Side-chain swaps in a minibinder against a NIPSNAP protein

The site on this NIPSNAP protein from Roseobacteraceae poses a problem of mixed chemistry. Its helices and strands present aromatic and aliphatic side chains alongside acidic and basic ones, so a binder has to cover nonpolar surface while leaving nearby polar groups with either water or a partner.

The target sequence is: MMILEIRHYTLKPGRREAFVEFFEKHNRAALRDAGMLVFGPLRDLENPDKVHWMRAFSSLEERDRIKDSFYGEAVWNDQIEPIAMPMIAHYEAELVETTSGFESFDCSKSL

The starting design, a helical minibinder of 91 residues, is: SRRERVLAMLQRLFRHFLARIGVEVSEADAQDFYPLLADLFDAYARRDMSPEEARRHDRRAERLGRQFFGDDEELREAFANFIIGVNFILD

Structure prediction before any mutation:
């Protein structure tokens, strides 16, 4: 079983594609390098200002440890926060536990 | 404690933010911000923040932005973006 954060961002008008590009090129790699299993970004098909993404952790304790470490480091402070946060109007997040079979979904495979 | 470590980290992030935008805020003014950080940490740790409580914290942040930066809309927007980052970290 894993802990999954499901995150829903509403970008400022006109910023969604820039946010998606930044996430794909920079943010996703930084999160993965920190030890997070990352899914996304995902475009909302009904609201052109929204994206969704997810990250997984092995436990709540690991989530705290990894997040506390990541957000205290220079990559967040200097490279991600100053670029990404100005694009976001607001966000919502859910914290959930996975059920059996989630681990068989291999996001690393090419389509 | 984790609370103490995370609040210290958020205070360092705030100082880094101020340095990045080239603005000095007095220690007295900065001390007005730290209770908001603590209240946000505690609210997210309880996992029970109502929409009304969230709006109260948003209004507190807006007032602090005016206190720190006056009528400078660009700096107040930068602070609002920083606050989104704080919520992002804690949530």
């Amino acid at each position: 079983m894993m802990i999954l954060e499901i995150r829903h961002y509403t970008l400022k008008p006109g910023r969604r594609e820039a946010f998606v590009e930044f996430f794909e090129k920079h943010n996703r790699a930084a999160l993965r390098d920190a030890g997070m299993l990352v899914f996304g970004p995902l475009r909302d098909l009904e609201n052109p200002d929204k994206v969704h993404w997810m990250r997984a952790f092995s436990s709540l304790e690991e989530r705290d440890r990894i997040k506390d470490s990541f957000y205290g480091e220079a990559v967040w402070n200097d490279q991600i926060e100053p670029i990404a946060m100005p694009m976001i109007a607001h966000y919502e997040a859910e914290l959930v536990e996975t059920t059996s079979g989630f681990e068989s979904f291999d996001c690393s495979k090419s389509l | 404690s984790r609370r103490e470590r995370v609040l210290a980290m958020l205070q360092r992030l705030f100082r880094h933010f101020l340095a990045r935008i080239g603005v000095e805020v007095s220690e007295a003014d900065a001390q007005d911000f730290y209770p908001l950080l603590a209240d946000l940490f505690d609210a997210y740790a309880r996992r029970d923040m109502s929409p009304e409580e969230a709006r109260r914290h948003d209004r507190r942040a807006e007032r602090l932005g005016r206190q720190f930066f006056g009528d400078d809309e660009e700096l107040r927007e930068a602070f609002a973006n920083f606050i989104i980052g704080v919520n992002f970290i804690l949530d």

Each candidate is made from the current lead, the best design so far, and compared with it. All structures and effects on binding are computed, and none is measured.

1. Phe82Met changes a residue in the binder's fourth helix that only grazes target Glu81. The candidate comes out far behind the starting design in the prediction, and it cannot be placed on the target with confidence. So slight a contact does not explain this; the ring may instead support the binder's own fold. Phe82 stays.

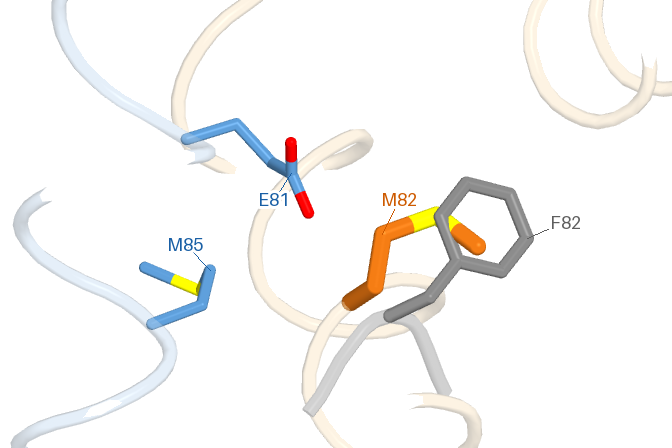
Phe82Met is overlaid near target Glu81 and Met85, with the old side chain gray, the new one orange and target residues blue. Dashes in these pictures mark polar contacts in a single prediction; only those that persist from model to model count as bonds in the text.

2. His16Arg and Ile84Leu come together. His16, in the binder's first helix, rests against target Asn77 and hydrogen-bonds to Asp78, while Ile84, in the fourth, touches target Ile88. Predicted affinity rises, and this becomes the current lead. Arg16 forms a salt bridge with target Asp78, and Leu84 reaches target Met85, Ile88 and Tyr91. Either the charge pairing or the broader nonpolar contact could be responsible.

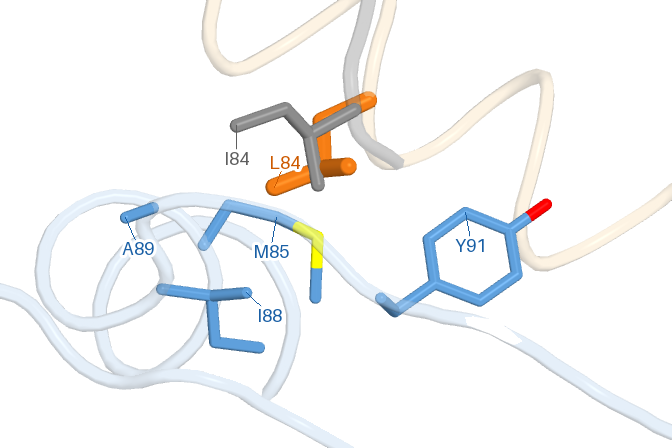
Ile84Leu is shown beside target Met85, Ile88, Ala89 and Tyr91.

3. Arg16His removes the arginine paired with target Asp78 and leaves Leu84 in place. The prediction is about level with the current lead, which keeps Arg16. Histidine again touches target Asn77 and hydrogen-bonds to Asp78. Since this candidate differs from the start only by Ile84Leu, the leucine probably accounts for the earlier gain.

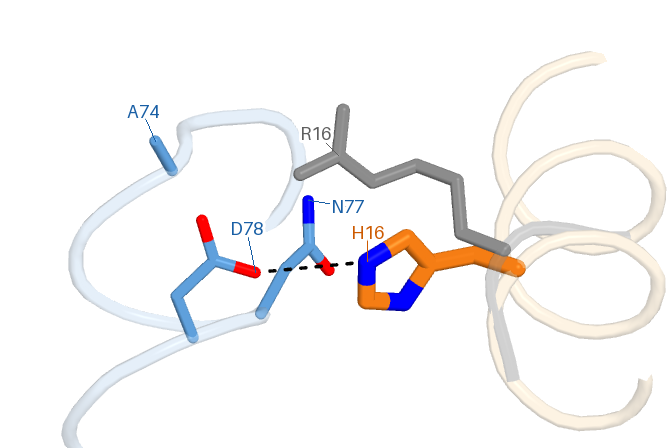
Arg16His is shown near target Ala74, Asn77 and Asp78.

4. Phe88Arg replaces a ring in the binder's fourth helix that lies among target Tyr9, Trp76, Met85, Ile88 and Tyr91. The candidate is predicted to bind far more weakly and is dropped. The arginine hydrogen-bonds to target Tyr9 and Tyr71, but it also approaches target Arg7 and Arg55. Placing a positive charge in a largely nonpolar pocket, beside other positive charges, probably costs more than those bonds return.

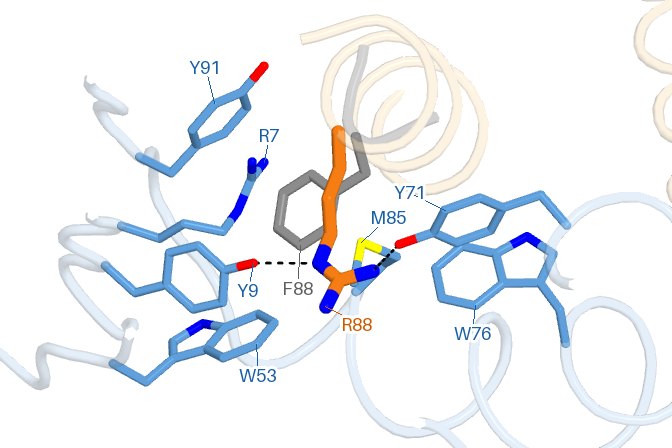
Phe88Arg is shown among target Arg7, Tyr9, Tyr71, Trp76 and Met85.

5. Phe88Ile exchanges the same ring, with its spread of aromatic and aliphatic neighbours, for a smaller branched side chain. This comes out ahead in the prediction and becomes the current lead. Binder Ile88 touches target Met85 and Tyr91 and makes a backbone hydrogen bond with target Arg7, while binder Ile89 gains contact with target Trp76. Although isoleucine has fewer partners, its smaller bulk may let the helix settle more comfortably.

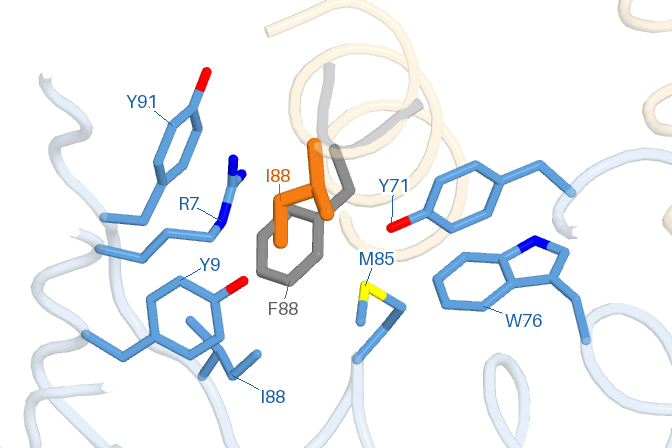
Phe88Ile is shown with target Arg7, Tyr9, Trp76, Met85 and Tyr91.

6. Arg47Met alters a binder loop residue that just brushes target Leu60 and Leu95. The swap is predicted to be harmless but brings no gain, so Arg47 stays. Methionine makes only glancing contact with target Leu95, which suggests that this position is too peripheral for the change to matter.

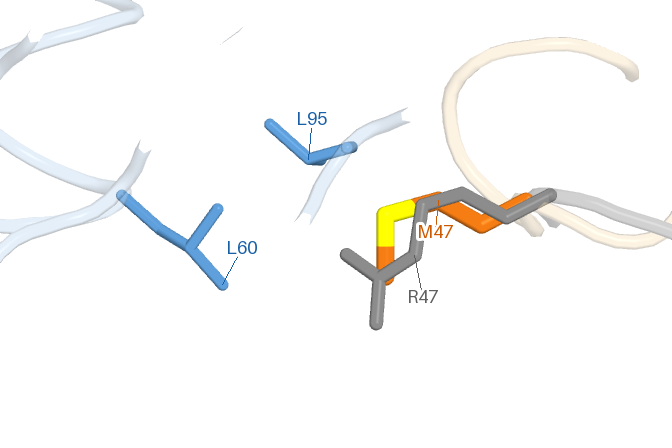
Arg47Met is shown near target Leu60 and Leu95.

7. Ile88Val trims the binder residue that meets target Met85 and Tyr91 and has a backbone hydrogen bond with Arg7. Predicted affinity holds about steady, and the current lead stands. Valine keeps the nonpolar contacts without the hydrogen bond, so a small aliphatic group appears sufficient here.

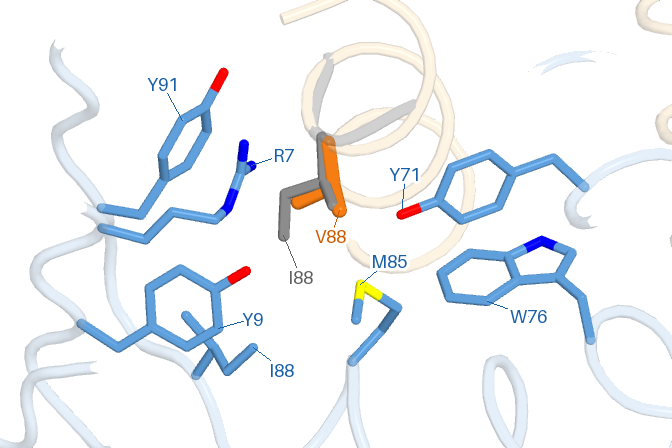
Binder Ile88Val is shown with target Arg7, Tyr9, Met85 and Tyr91.

8. Ile88Trp puts a fused ring system where the binder's isoleucine lies against target Met85 and Tyr91. Predicted affinity falls sharply, and isoleucine stays. Tryptophan touches target Tyr9, Trp76, Met85 and Ile88 and hydrogen-bonds to Tyr9 and Tyr71, but binder Tyr44 loses its hydrogen bond to target Tyr91. The likely trouble is crowding: an oversized side chain can touch many neighbours while disturbing the fit around it.

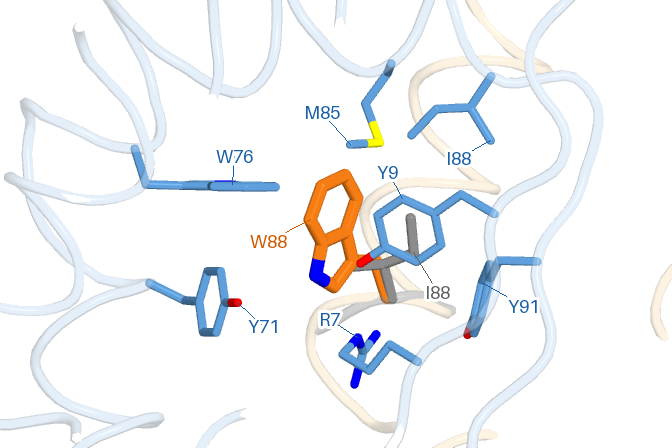
Binder Ile88Trp is shown among target Tyr9, Tyr71, Trp76, Met85 and Tyr91.

9. Arg16Gly and Asn81Tyr alter the binder's first and fourth helices. Arg16 touches target Asn77 and pairs with Asp78, while Asn81 sits against target Met85 and Pro86. The pair is predicted to be very harmful and is discarded. The binder shifts on the target, and neither new residue finds a lasting partner. Glycine may destabilize its helix, and tyrosine may be too large for the original fit, but their effects cannot be separated.

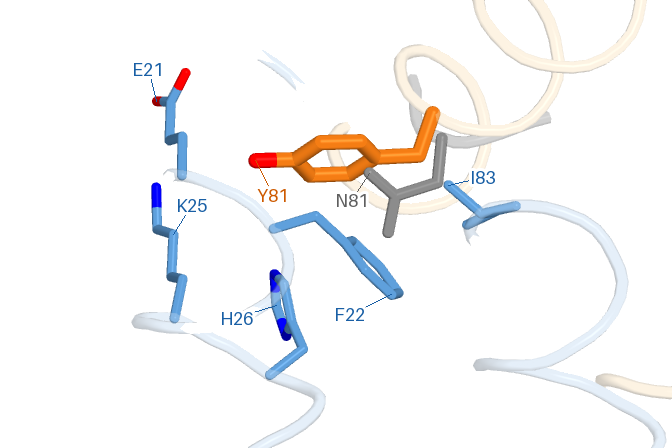
Asn81Tyr is shown on superimposed binders with target Glu21, Phe22, Lys25, His26 and Ile83.

10. Arg20Ile replaces a first-helix residue that forms a salt bridge with target Glu81 and leans on Pro82. This candidate is predicted to bind more weakly, so Arg20 remains. Isoleucine makes no consistent contact, and binder Asn81 and Leu84 both lose touch with target Met85. Arginine's reach and charge probably help secure this edge of the interface.

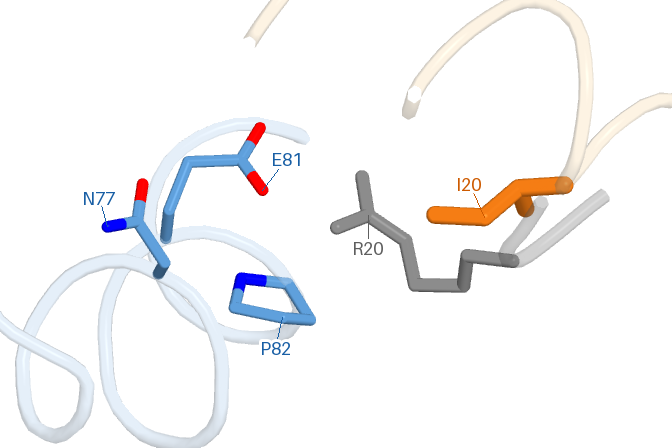
Arg20Ile is shown near target Asn77, Glu81 and Pro82.

11. Arg16Thr is combined with Ile88Trp, changing the binder's arginine at target Asn77 and Asp78 and its isoleucine at target Met85 and Tyr91. In the prediction the candidate comes out far behind, and neither swap is kept. Threonine scarcely reaches target Asn77. Tryptophan again makes broad contact while binder Tyr44 loses its bond to target Tyr91. Ile88Trp alone produces a large predicted loss in candidate 8, so little can be concluded about threonine.

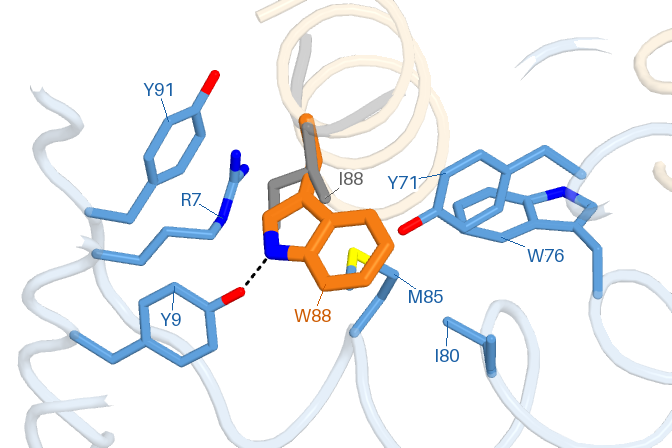
Binder Ile88Trp is shown with target Tyr9, Tyr71, Trp76, Ile80, Met85 and Tyr91.

12. Leu84Asp and Ile88Leu change binder residues a helical turn apart. Both touch target Met85 and Tyr91, and Leu84 also meets target Ile88. Predicted affinity falls steeply, leaving the current lead in place. Asp84 barely reaches the target, whereas Leu88 keeps the isoleucine's contacts and adds target Tyr9. Suspicion falls on the carboxylate, a poor match for a nonpolar patch, though this pair alone cannot establish that.

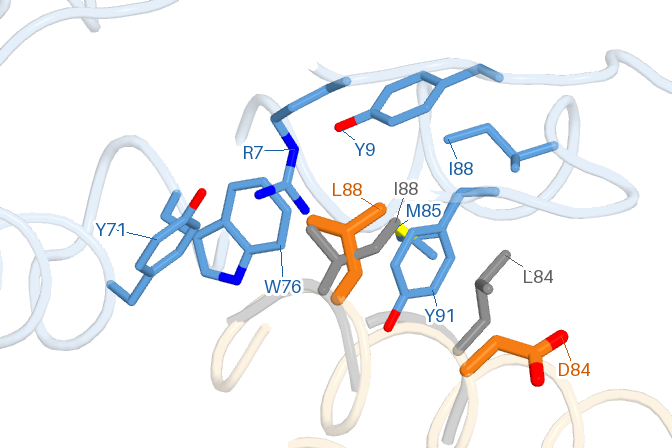
Binder Leu84Asp and Ile88Leu are shown with target Tyr9, Met85, Ile88 and Tyr91.

13. Ile88Leu now comes alone, at the binder position facing target Met85 and Tyr91. It is predicted to be harmless, with no advantage over isoleucine, which stays. Leucine again adds target Tyr9, while binder Asn87 loses its backbone hydrogen bond with target Tyr91. This points to Leu84Asp as the damaging swap in candidate 12.

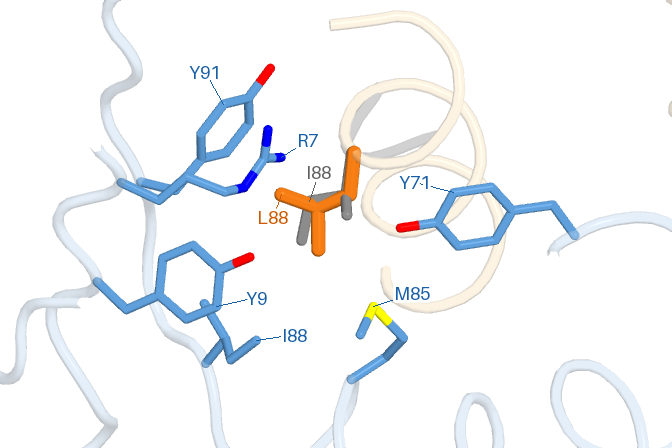
Binder Ile88Leu is shown beside target Arg7, Tyr9, Met85 and Tyr91.

14. Arg2His and Ile89Glu affect opposite ends of the binder's sequence. Arg2 forms salt bridges with target Asp64 and Asp68, and Ile89 lies against target Tyr71 and Trp76. The candidate is predicted to bind much more weakly and is set aside. His2 has no stable partner, Glu89 retains only target Tyr71, and binder Met9 and Leu13 lose contacts too. Lost charge pairing and a carboxylate against aromatic rings are both plausible causes, and neither is isolated.

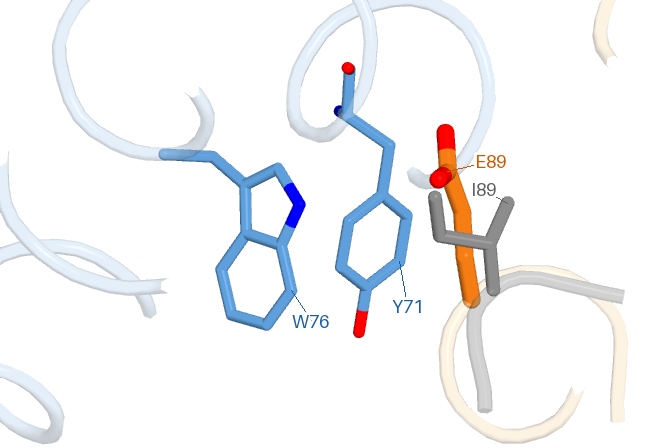
Ile89Glu is shown beside target Tyr71 and Trp76.

15. Asp91Pro changes the binder's last residue, which has backbone hydrogen bonds with target Arg7 and Arg63 and both touches and hydrogen-bonds to target Tyr91. The swap is predicted to be very harmful, so Asp91 stays. Proline loses the bonds to target Arg7 and Tyr91 but gains a backbone bond with Lys67, and binder Arg47 now lies near the like-charged target Arg63. This basic patch probably prefers an acidic side chain, and proline may also restrict the terminus.

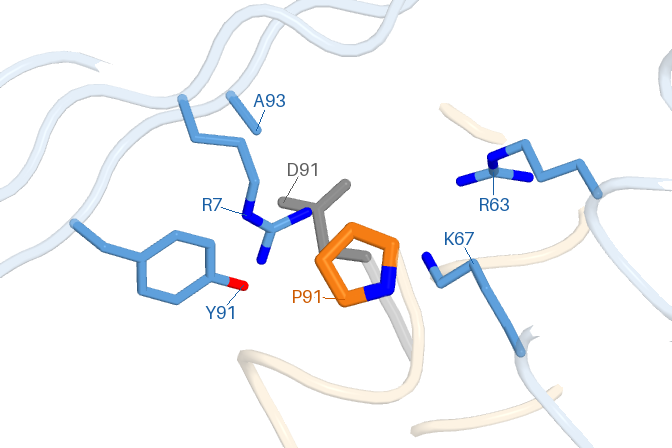
Asp91Pro is shown among target Arg7, Arg63, Lys67 and Tyr91.

16. Leu13Asn puts an amide in place of a first-helix leucine that rests against target Asn77. The candidate is predicted to bind more tightly and becomes the current lead. Asn13 keeps that contact and hydrogen-bonds to target Asn77 and the backbone of target Tyr71, while binder Val6 comes against target Asp68. The amide probably satisfies polar groups that leucine could only cover.

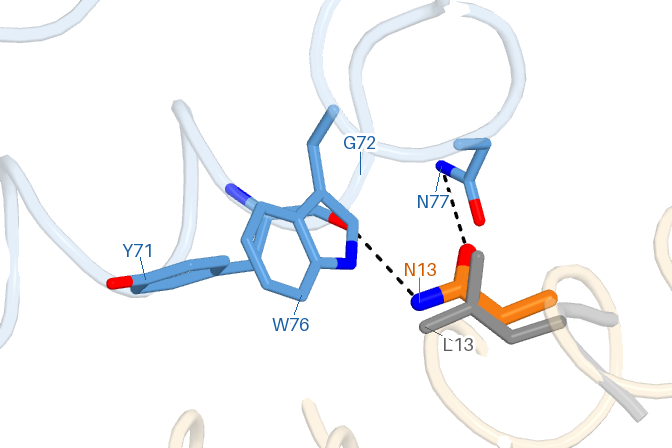
Leu13Asn is shown with target Tyr71, Gly72, Trp76 and Asn77.

17. Arg16His returns, now with Asn13 nearby, replacing the arginine that touches target Asn77 and pairs with Asp78. Predicted affinity is essentially unchanged, and Arg16 is retained. Histidine keeps only the contact with target Asn77, suggesting that the salt bridge adds little, perhaps because water competes for these charges.

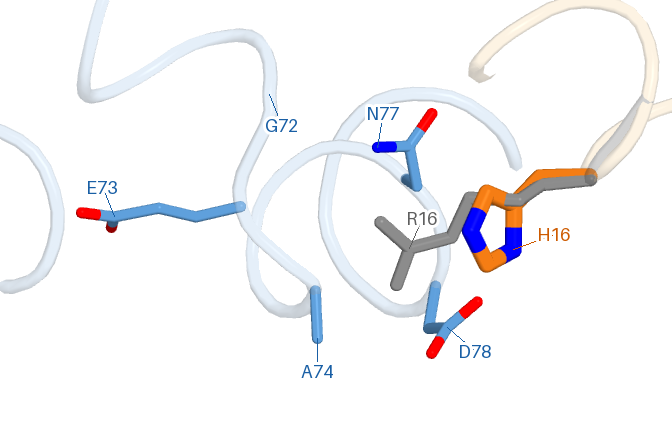
Arg16His is shown near target Gly72, Glu73, Ala74, Asn77 and Asp78.

18. Arg16Tyr substitutes a larger, neutral ring for the same arginine beside target Asn77 and Asp78. It comes out about even in the prediction, and the current lead stands. Tyrosine lies against target Asn77, while binder Asn13 loses its close packing there but keeps its hydrogen bonds. Position 16 seems to accept quite different side chains that reach this surface.

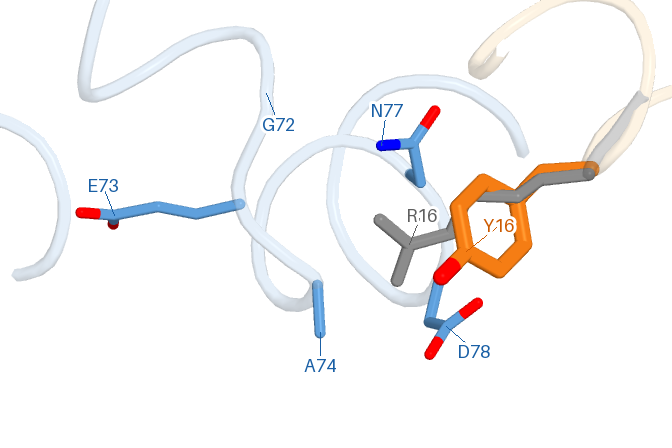
Arg16Tyr is shown near target Gly72, Glu73, Ala74, Asn77 and Asp78.

19. Ile88Met places a flexible, unbranched chain where the binder's isoleucine meets target Met85, Tyr91 and Arg7. The swap is predicted to be neutral and is not carried forward. Methionine extends to target Tyr9 and Ile88 but lacks the backbone bond with Arg7, and binder Asp91 loses its backbone bond with target Arg63. The added packing may roughly offset those losses.

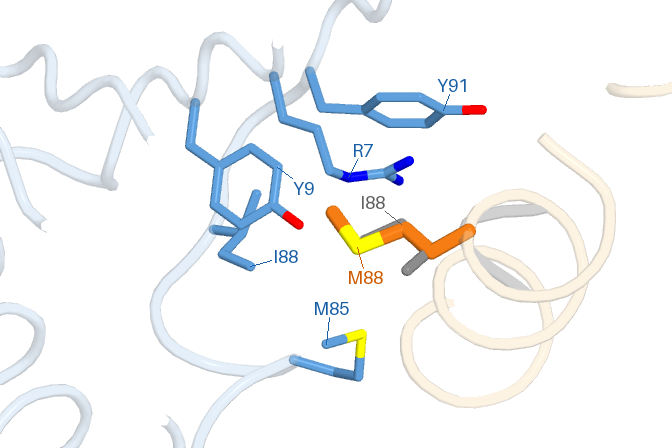
Binder Ile88Met is shown with target Arg7, Tyr9, Met85, Ile88 and Tyr91.

The best design overall is candidate 16, which carries Leu13Asn, His16Arg, Ile84Leu and Phe88Ile. It comes out far ahead of the start in the prediction, and its interface is modelled with confidence.

Its sequence is: SRRERVLAMLQRNFRRFLARIGVEVSEADAQDFYPLLADLFDAYARRDMSPEEARRHDRRAERLGRQFFGDDEELREAFANFILGVNIILD

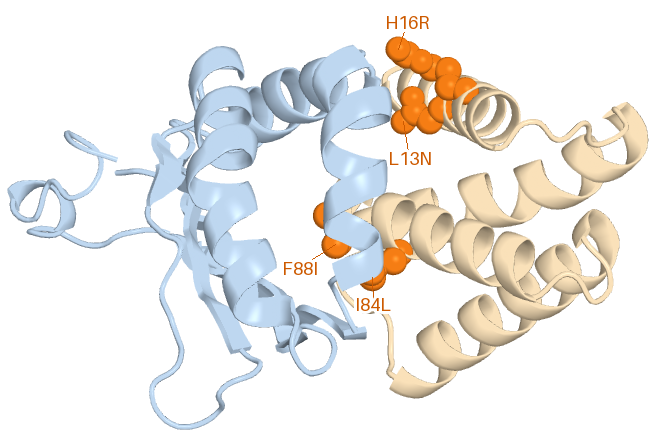
The whole final complex shows the target in pale blue and the binder in pale orange, with side chains that differ from the start as orange spheres.

The predictions favor a binder whose fourth helix presents aliphatic side chains of moderate size. Leucine at binder position 84 suits the patch formed by target Met85, Ile88 and Tyr91. At binder position 88, isoleucine, valine, leucine and methionine fare about equally, and isoleucine does better than phenylalanine. Binder Asn81 against target Met85 and Pro86, and binder Ile89 against target Tyr71 and Trp76, extend this surface, although neither is varied alone.

Around that core, the predictions favor matched polar groups: binder Asn13 for target Asn77 and the Tyr71 backbone, binder Arg20 for target Glu81, and binder Asp91 for target Arg7, Arg63 and Tyr91. Binder Arg2 pairs with target Asp64 and Asp68, though its separate contribution is uncertain, while binder positions 16 and 47 allow some latitude. In the binder, the predictions argue against arginine or tryptophan at 88, aspartate at 84, isoleucine at 20 and proline at 91. They also favor keeping Phe82 over methionine, even though it hardly meets the target.